Side-chain requirements of a minibinder against a Kutzneria carrier domain

The surface covered by the binder was a largely hydrophobic stretch of helix, bordered by an aspartate, an arginine and a nearby loop. It belonged to a carrier domain-containing protein from Kutzneria, of which the sequence below may be a single domain. All structures and effects were computed by prediction, and none was measured in the laboratory.

Target sequence: MSSISEQTYQELASVILQCGGITVSIHRLSHRGTTFADIGVDSLGMLAVVRELEHRRRVDLGATAAQDCRTPHQLMSRLCEACDGEV

Starting minibinder, 92 residues: MTELERRFRRFRRTAIEALELVVRAYRNGEMDIDKAYELALDFHRAMKRAARRYLAMDISREEQRFLTYMLDAFDELADEIRRARRRARRRQ

Co-folded model of the target and the binder:
Amino acid sequence: MSSISEQTYQELASVILQCGGITVSIHRLSHRGTTFADIGVDSLGMLAVVRELEHRRRVDLGATAAQDCRTPHQLMSRLCEACDGEV
Amino acid sequence: MTELERRFRRFRRTAIEALELVVRAYRNGEMDIDKAYELALDFHRAMKRAARRYLAMDISREEQRFLTYMLDAFDELADEIRRARRRARRRQ
Repeated sequence: MSSISEQTYQELASVILQCGGITVSIHRLSHRGTTFADIGVDSLGMLAVVRELEHRRRVDLGATAAQDCRTPHQLMSRLCEACDGEV
Repeated sequence: MTELERRFRRFRRTAIEALELVVRAYRNGEMDIDKAYELALDFHRAMKRAARRYLAMDISREEQRFLTYMLDAFDELADEIRRARRRARRRQ
């Protein structure tokens, strides 16, 4: 799956706002060149975002997901794979 | 509960988890020592930024003590990893 849905990016924008108080557009999140650092999400913010997504989707993204994913695209790809692979 | 209190509670949980991640990475050898050190430094910097923001707000004395405790904990842990990293490099 190479395409990430708009709905998935809408959820990410919501989580970033909830966890970090940062408003970011879906357009900016879906741009392949955008990093979490560009948005203002630091290492603690990333951990909070990952934990909230895991909670909402009831999946495990891995202990180092917050450090492994530098871009929204990378994180959403990992999330989609985790949701598709659940037993 | 206020929005500030709710936000700080979420932050507190995240900060504790971050510290635990570094401890496990270092003590259990779950991560290369150079990477564990970089992780400790990244979280410590983020913790300092968060502490600066929250200390400028109307947070409780208990919340202030938590921030001080966590800043000290990350500083001590980073120093411990730094020393271990130096010992390993000298033996090579």

On the binder's first helix, T14 rested against target L44, L47 and A48, while E17 lay along target L47 and formed a salt bridge with target R51. From its second helix, F43, A46 and M47 gathered around target L44, and L39 met target Q67. Both chains had an aspartate at position 42: binder D42 made a backbone hydrogen bond with target S43, whereas target D42 paired with binder R49. Each mutant was made from, and compared with, the working design, meaning the best sequence up to that point.

T14→Y + D42→Q was predicted to impair binding severely. Binder Q42 kept the hydrogen bond to target S43, but Y14 left target L44 and L47 and lay against A48 and R51. The ring may have been too large for the space threonine occupied, although its effect was not isolated.

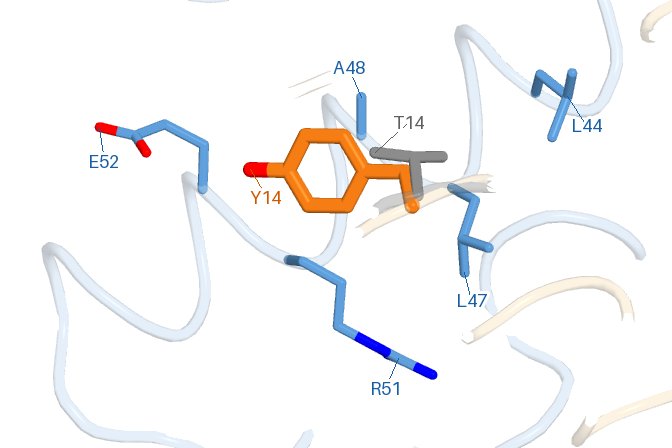
Binder T14→Y, with the old side chain in gray, the new one in orange, and target L44, L47, A48, R51 and E52 in blue. Here and below, any dashes link polar atoms that lie close in one sampled model; only those that persist from model to model count as bonds in the text.

Predicted affinity fell sharply with F11→I + A46→I. Binder F11 had only grazed target L44, whereas A46 had sat against target D42 and L44. The mutant could not be placed reliably on the target, so crowding by the branched isoleucine at position 46 remained an inference.

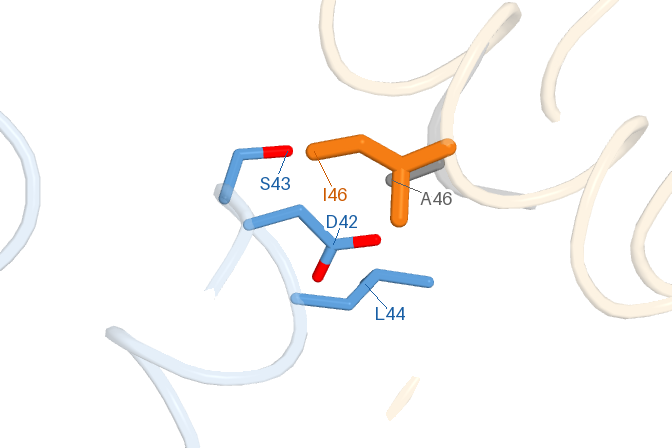
Binder A46→I, overlaid on the earlier pose, with target D42, S43 and L44.

R10→H + D42→T + F43→L was computed to be strongly unfavorable, and no dependable binding arrangement emerged. Binder R10 had been marginal to target Q18, but D42 and F43 had both engaged target S43, with F43 also covering L44. Altering these neighbors together may have loosened the second helix's hold.

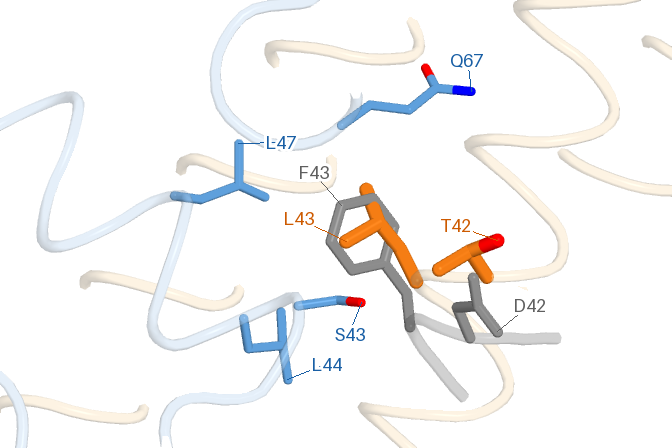
Binder F43→L and D42→T beside target S43, L44, L47 and Q67.

The mutant E17→L + M31→Y + R49→Y was predicted to destabilize the complex greatly. The salt bridges to target R51 and D42 both disappeared, and the binder sat differently, with L17 against target C19, Y31 hydrogen-bonded to target E54, and Y49 lacking a regular partner. The charge pairs had plausibly helped to orient the binder on the hydrophobic patch.

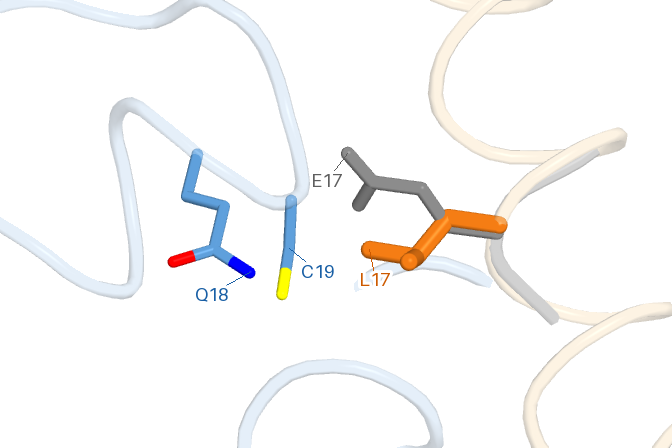
Binder E17→L near target Q18 and C19, with the old binder overlaid on the new pose.

For A15→L + L21→K, predicted affinity was much lower. Binder A15 had only brushed target L44, as L21 had target A63, and the mutant's position was uncertain. Such light contacts explained little, though there may have been no room for added bulk or a partly buried charge.

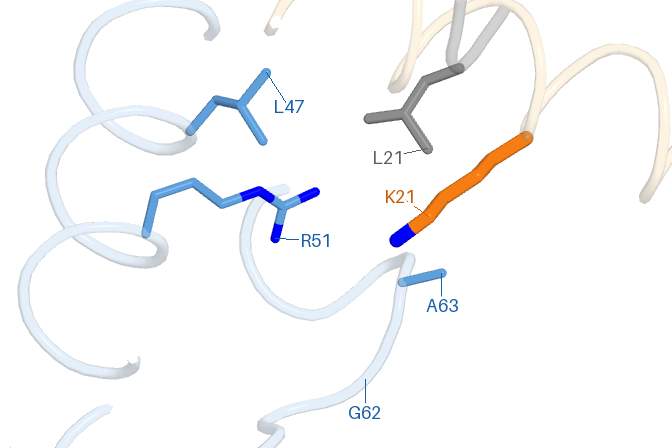
Binder L21→K, overlaid on the earlier pose, with target L47, R51, G62 and A63.

A18→Q + D42→E + A46→G was predicted to impair binding heavily and gave no trustworthy complex. It enlarged a binder residue at the fringe of target L44 and L47, lengthened the acid beside target S43, and removed the methyl group facing target D42 and L44. Glycine also tends to weaken helices, so several causes were possible.

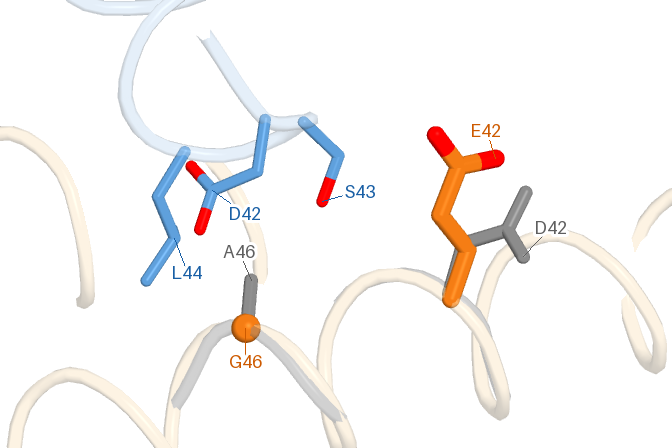
Binder A46→G and D42→E, overlaid on the earlier pose, with target D42, S43 and L44.

With E17→D + F43→L + A46→K, predicted affinity dropped steeply, and the binder's placement was unresolved. Position 17 kept the negative charge that had paired with target R51. The other substitutions removed a ring and introduced a long, charged side chain beside target L44, which may have spoiled the nonpolar packing there.

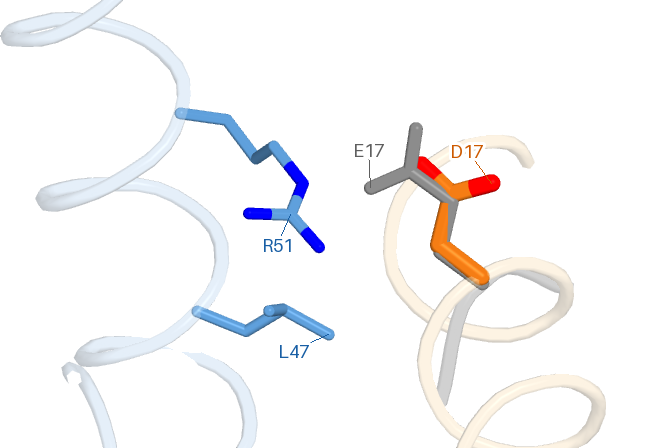
Binder E17→D, overlaid on the earlier pose, with target L47 and R51.

The pair R7→D + F43→Q was computed to be highly unfavorable. Binder R7 had scarcely reached target G21, while F43 had pressed against target S43 and L44. Exchanging that hydrophobic ring for a polar amide seemed the likelier cause, but no reliable structure was available to confirm it.

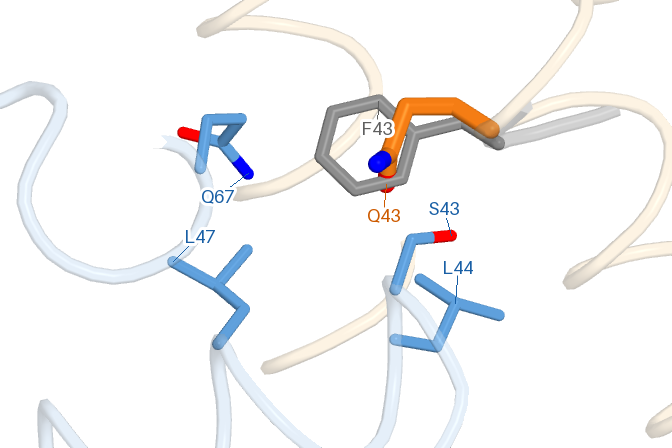
Binder F43→Q, overlaid on the earlier pose, with target S43, L44, L47 and Q67.

R7→Y + F43→Q + M47→W was predicted to destabilize the complex severely, leaving its geometry undefined. Besides the peripheral change near target G21, binder F43 and M47, both partners of target L44, became polar and bulkier respectively. Either change could have disturbed the fit around that leucine.

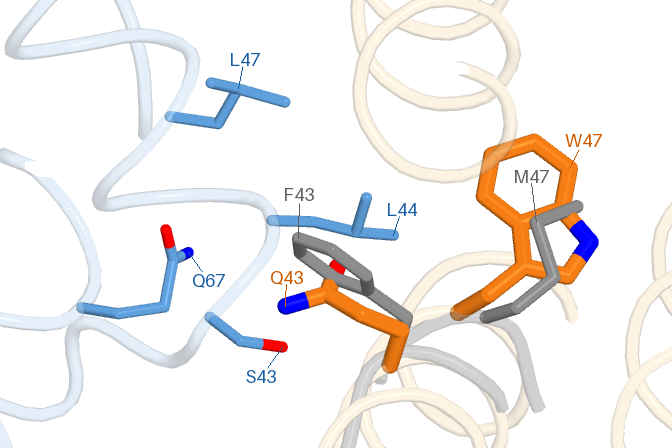
Binder F43→Q and M47→W, overlaid on the earlier pose, with target S43, L44, L47 and Q67.

Predicted affinity was far lower for E17→A + L21→F + A46→Y, which found no convincing position on the target. Binder A17 could not form the salt bridge to target R51, and a tyrosine probably overfilled the space beside target D42 and L44. The effect of the new ring near target A63 could not be separated from these.

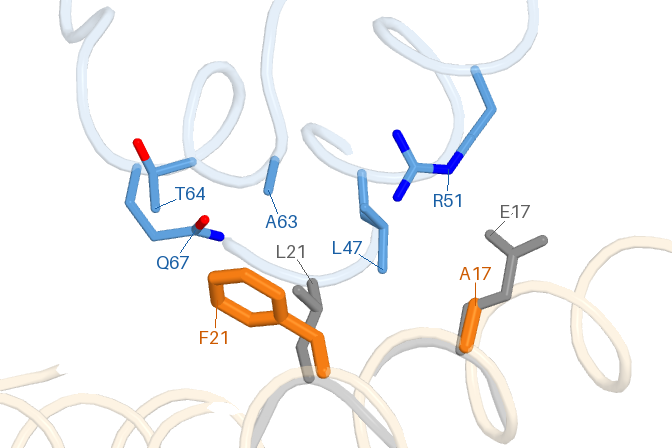
Binder E17→A and L21→F, overlaid on the earlier pose, with target L47, R51, A63, T64 and Q67.

R7→E + T14→G + R49→L was predicted to impair binding greatly. Along with a charge reversal near target G21, it removed the side chain that met target L44, L47 and A48, and the positive charge that paired with target D42. The new contacts could not be established, but both losses were plausible contributors.

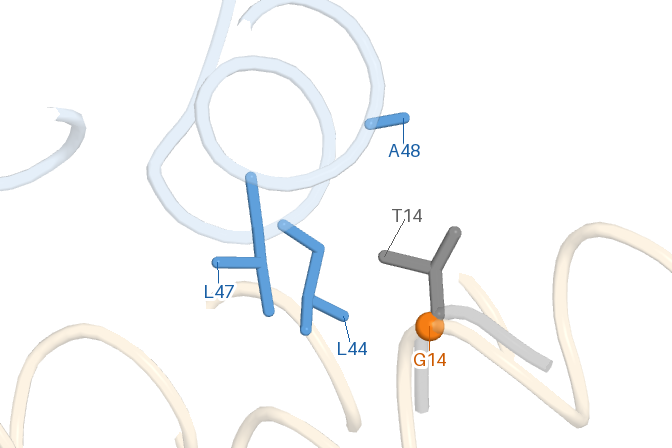
Binder T14→G beside target L44, L47 and A48.

Combining E17→N + F43→W was computed to be very unfavorable, with no well-defined bound state. A neutral asparagine could not replace the salt bridge to target R51. Tryptophan preserved aromatic character next to target S43 and L44, but its larger ring system may not have fitted.

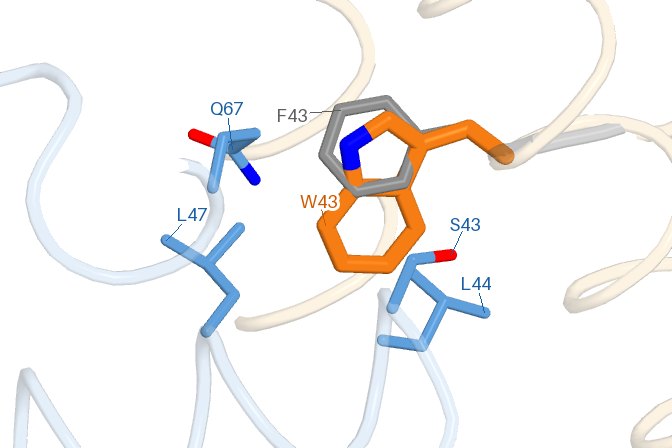
Binder F43→W, overlaid on the earlier pose, with target S43, L44, L47 and Q67.

In the D42→Y + R49→H mutant, predicted affinity fell by a wide margin. Binder Y42 kept the backbone hydrogen bond to target S43, lay against S43, A66 and Q67, and hydrogen-bonded to the target's A66 backbone. Binder F11, L21 and M31 also settled against target L44, A63 and T64, respectively. However, H49 lost target D42, E17 lost target R51, and F43 came away from target L44. The added contacts apparently could not compensate for the salt bridges and central packing.

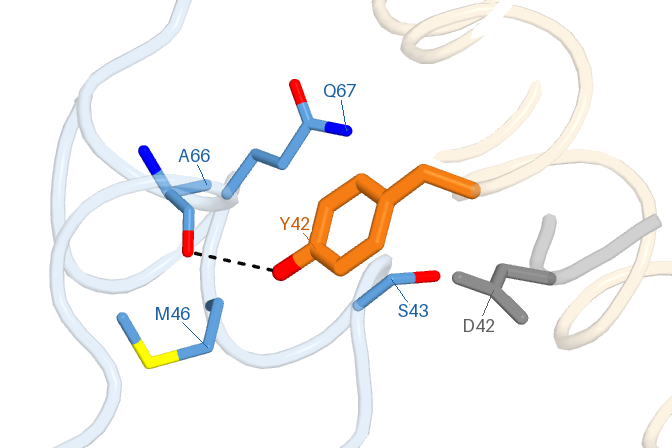
Binder D42→Y beside target S43, M46, A66 and Q67.

R7→H + F11→I was predicted to impair binding, though less drastically than the preceding mutants. The faint contacts with target G21 and L44 vanished, while binder R10 came to rest on target C19 and A48. These changes did not clearly explain the decline, and the starting sequence remained the working design.

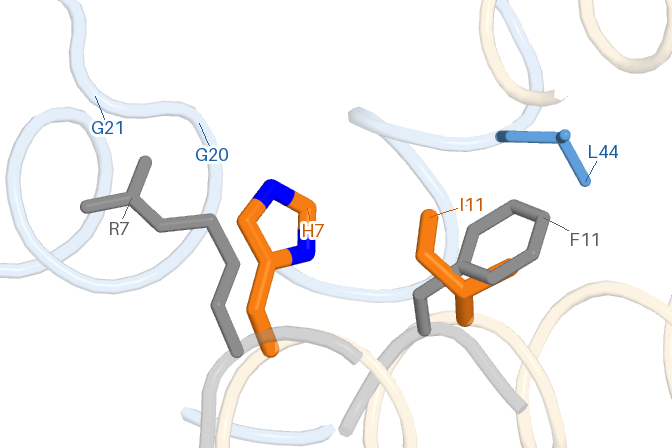
Binder R7→H and F11→I beside target G20, G21 and L44.

E17→D + L39→M was predicted to improve binding and became the working design. The shorter binder D17 retained the salt bridge to target R51 but gave up the glutamate's packing against L47 and R51. Binder M39 met target Q67 as leucine had, and L21 now rested on target A63. A closer fit against that loop may have helped, although neither substitution could be credited alone. The result also suggested that the earlier loss with E17→D had owed more to the accompanying F43→L + A46→K.

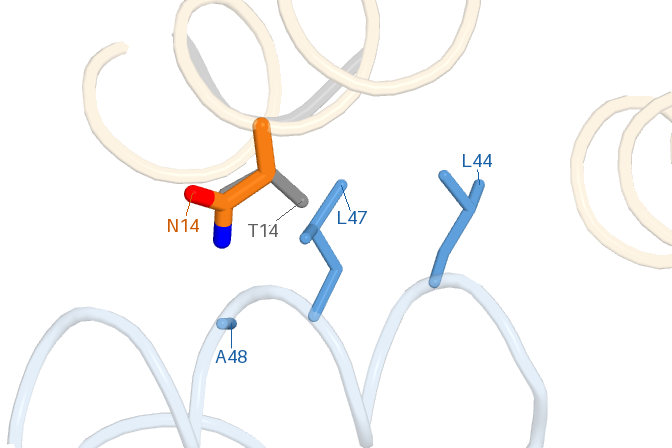
Binder T14→N, overlaid on the earlier pose, with target L44, L47 and A48.

Correction of order: the mutant T14→N + A46→H was made from the starting sequence before E17→D + L39→M, and was predicted to destabilize the complex strongly, with no reliable placement. Asparagine lacked threonine's methyl group for target L44, L47 and A48, and histidine may have crowded target D42 and L44. Only E17→D + L39→M was carried forward.

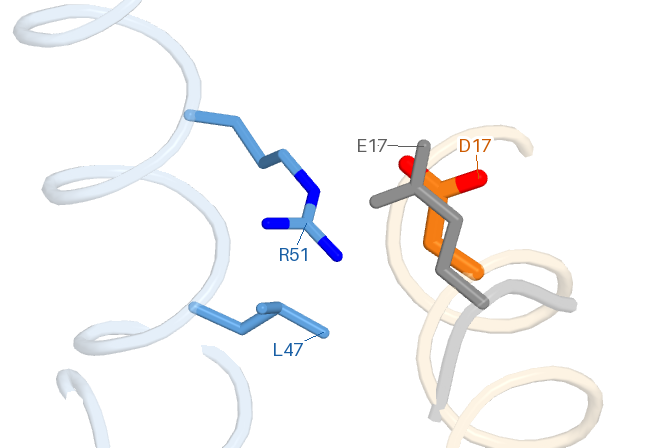
Binder E17→D beside target L47 and R51.

On this background, T14→W + L21→F was computed to be strongly unfavorable and was not retained. Binder T14 had fitted against target L44, L47 and A48, and L21 against target A63. The mutant had no credible bound geometry, perhaps because one or both rings held the first helix away from the surface.

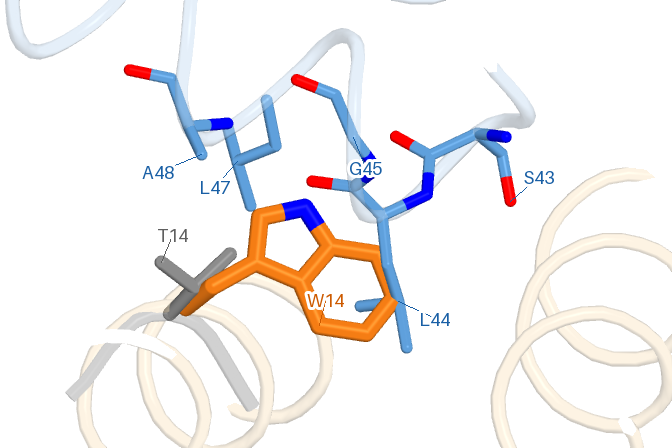
Binder T14→W, overlaid on the earlier pose, with target S43, L44, G45, L47 and A48.

Predicted affinity rose with M31→L + L41→V + E63→Q, and all three substitutions were kept. In the binder's loop, L31 lay against target T64 as methionine had. Binder positions 41 and 63, on the second and third helices, had no persistent target contact before or after. Binder M39 gained packing against target T64, and binder D42 against target Q67, suggesting an indirect adjustment that could not be assigned to one substitution.

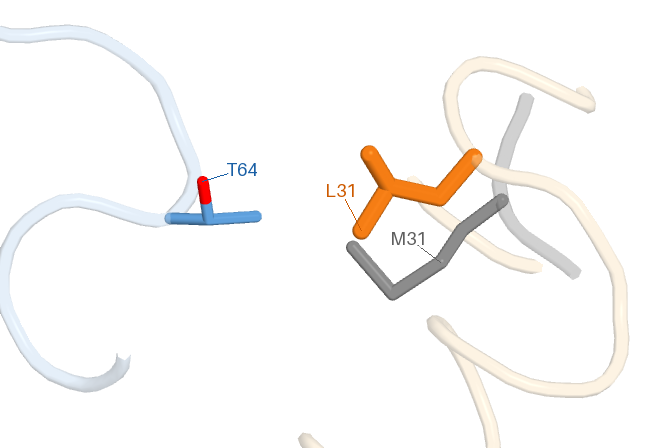
Binder M31→L beside target T64.

The best design overall carried E17→D + M31→L + L39→M + L41→V + E63→Q, with a confidently modelled interface and higher predicted affinity than the start.

Final sequence: MTELERRFRRFRRTAIDALELVVRAYRNGELDIDKAYEMAVDFHRAMKRAARRYLAMDISREQQRFLTYMLDAFDELADEIRRARRRARRRQ

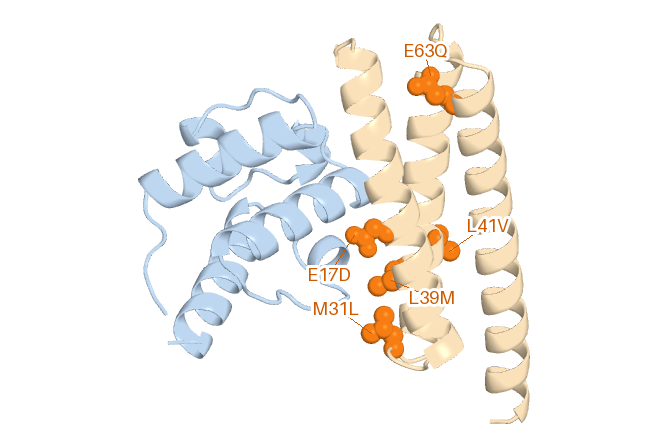
The whole final complex, with the target in pale blue, the binder in pale orange, and side chains differing from the start as orange spheres.

The predictions favored close packing around target L44 and L47, supplied by a compact threonine at binder position 14, phenylalanine at 43, alanine at 46 and methionine at 47. Around this center they favored an acid at binder position 17 for target R51, arginine at 49 for target D42, and aspartate at 42 for target S43 and Q67. Nonpolar binder L21, L31 and M39 covered the target loop at A63 and T64. Because every mutant combined substitutions, these individual preferences remained inferences. The predictions argued against aromatic rings, glycine or asparagine at binder position 14, anything larger or smaller than alanine at 46, replacement of F43, and the sacrifice of either salt bridge, even in exchange for new contacts at the rim.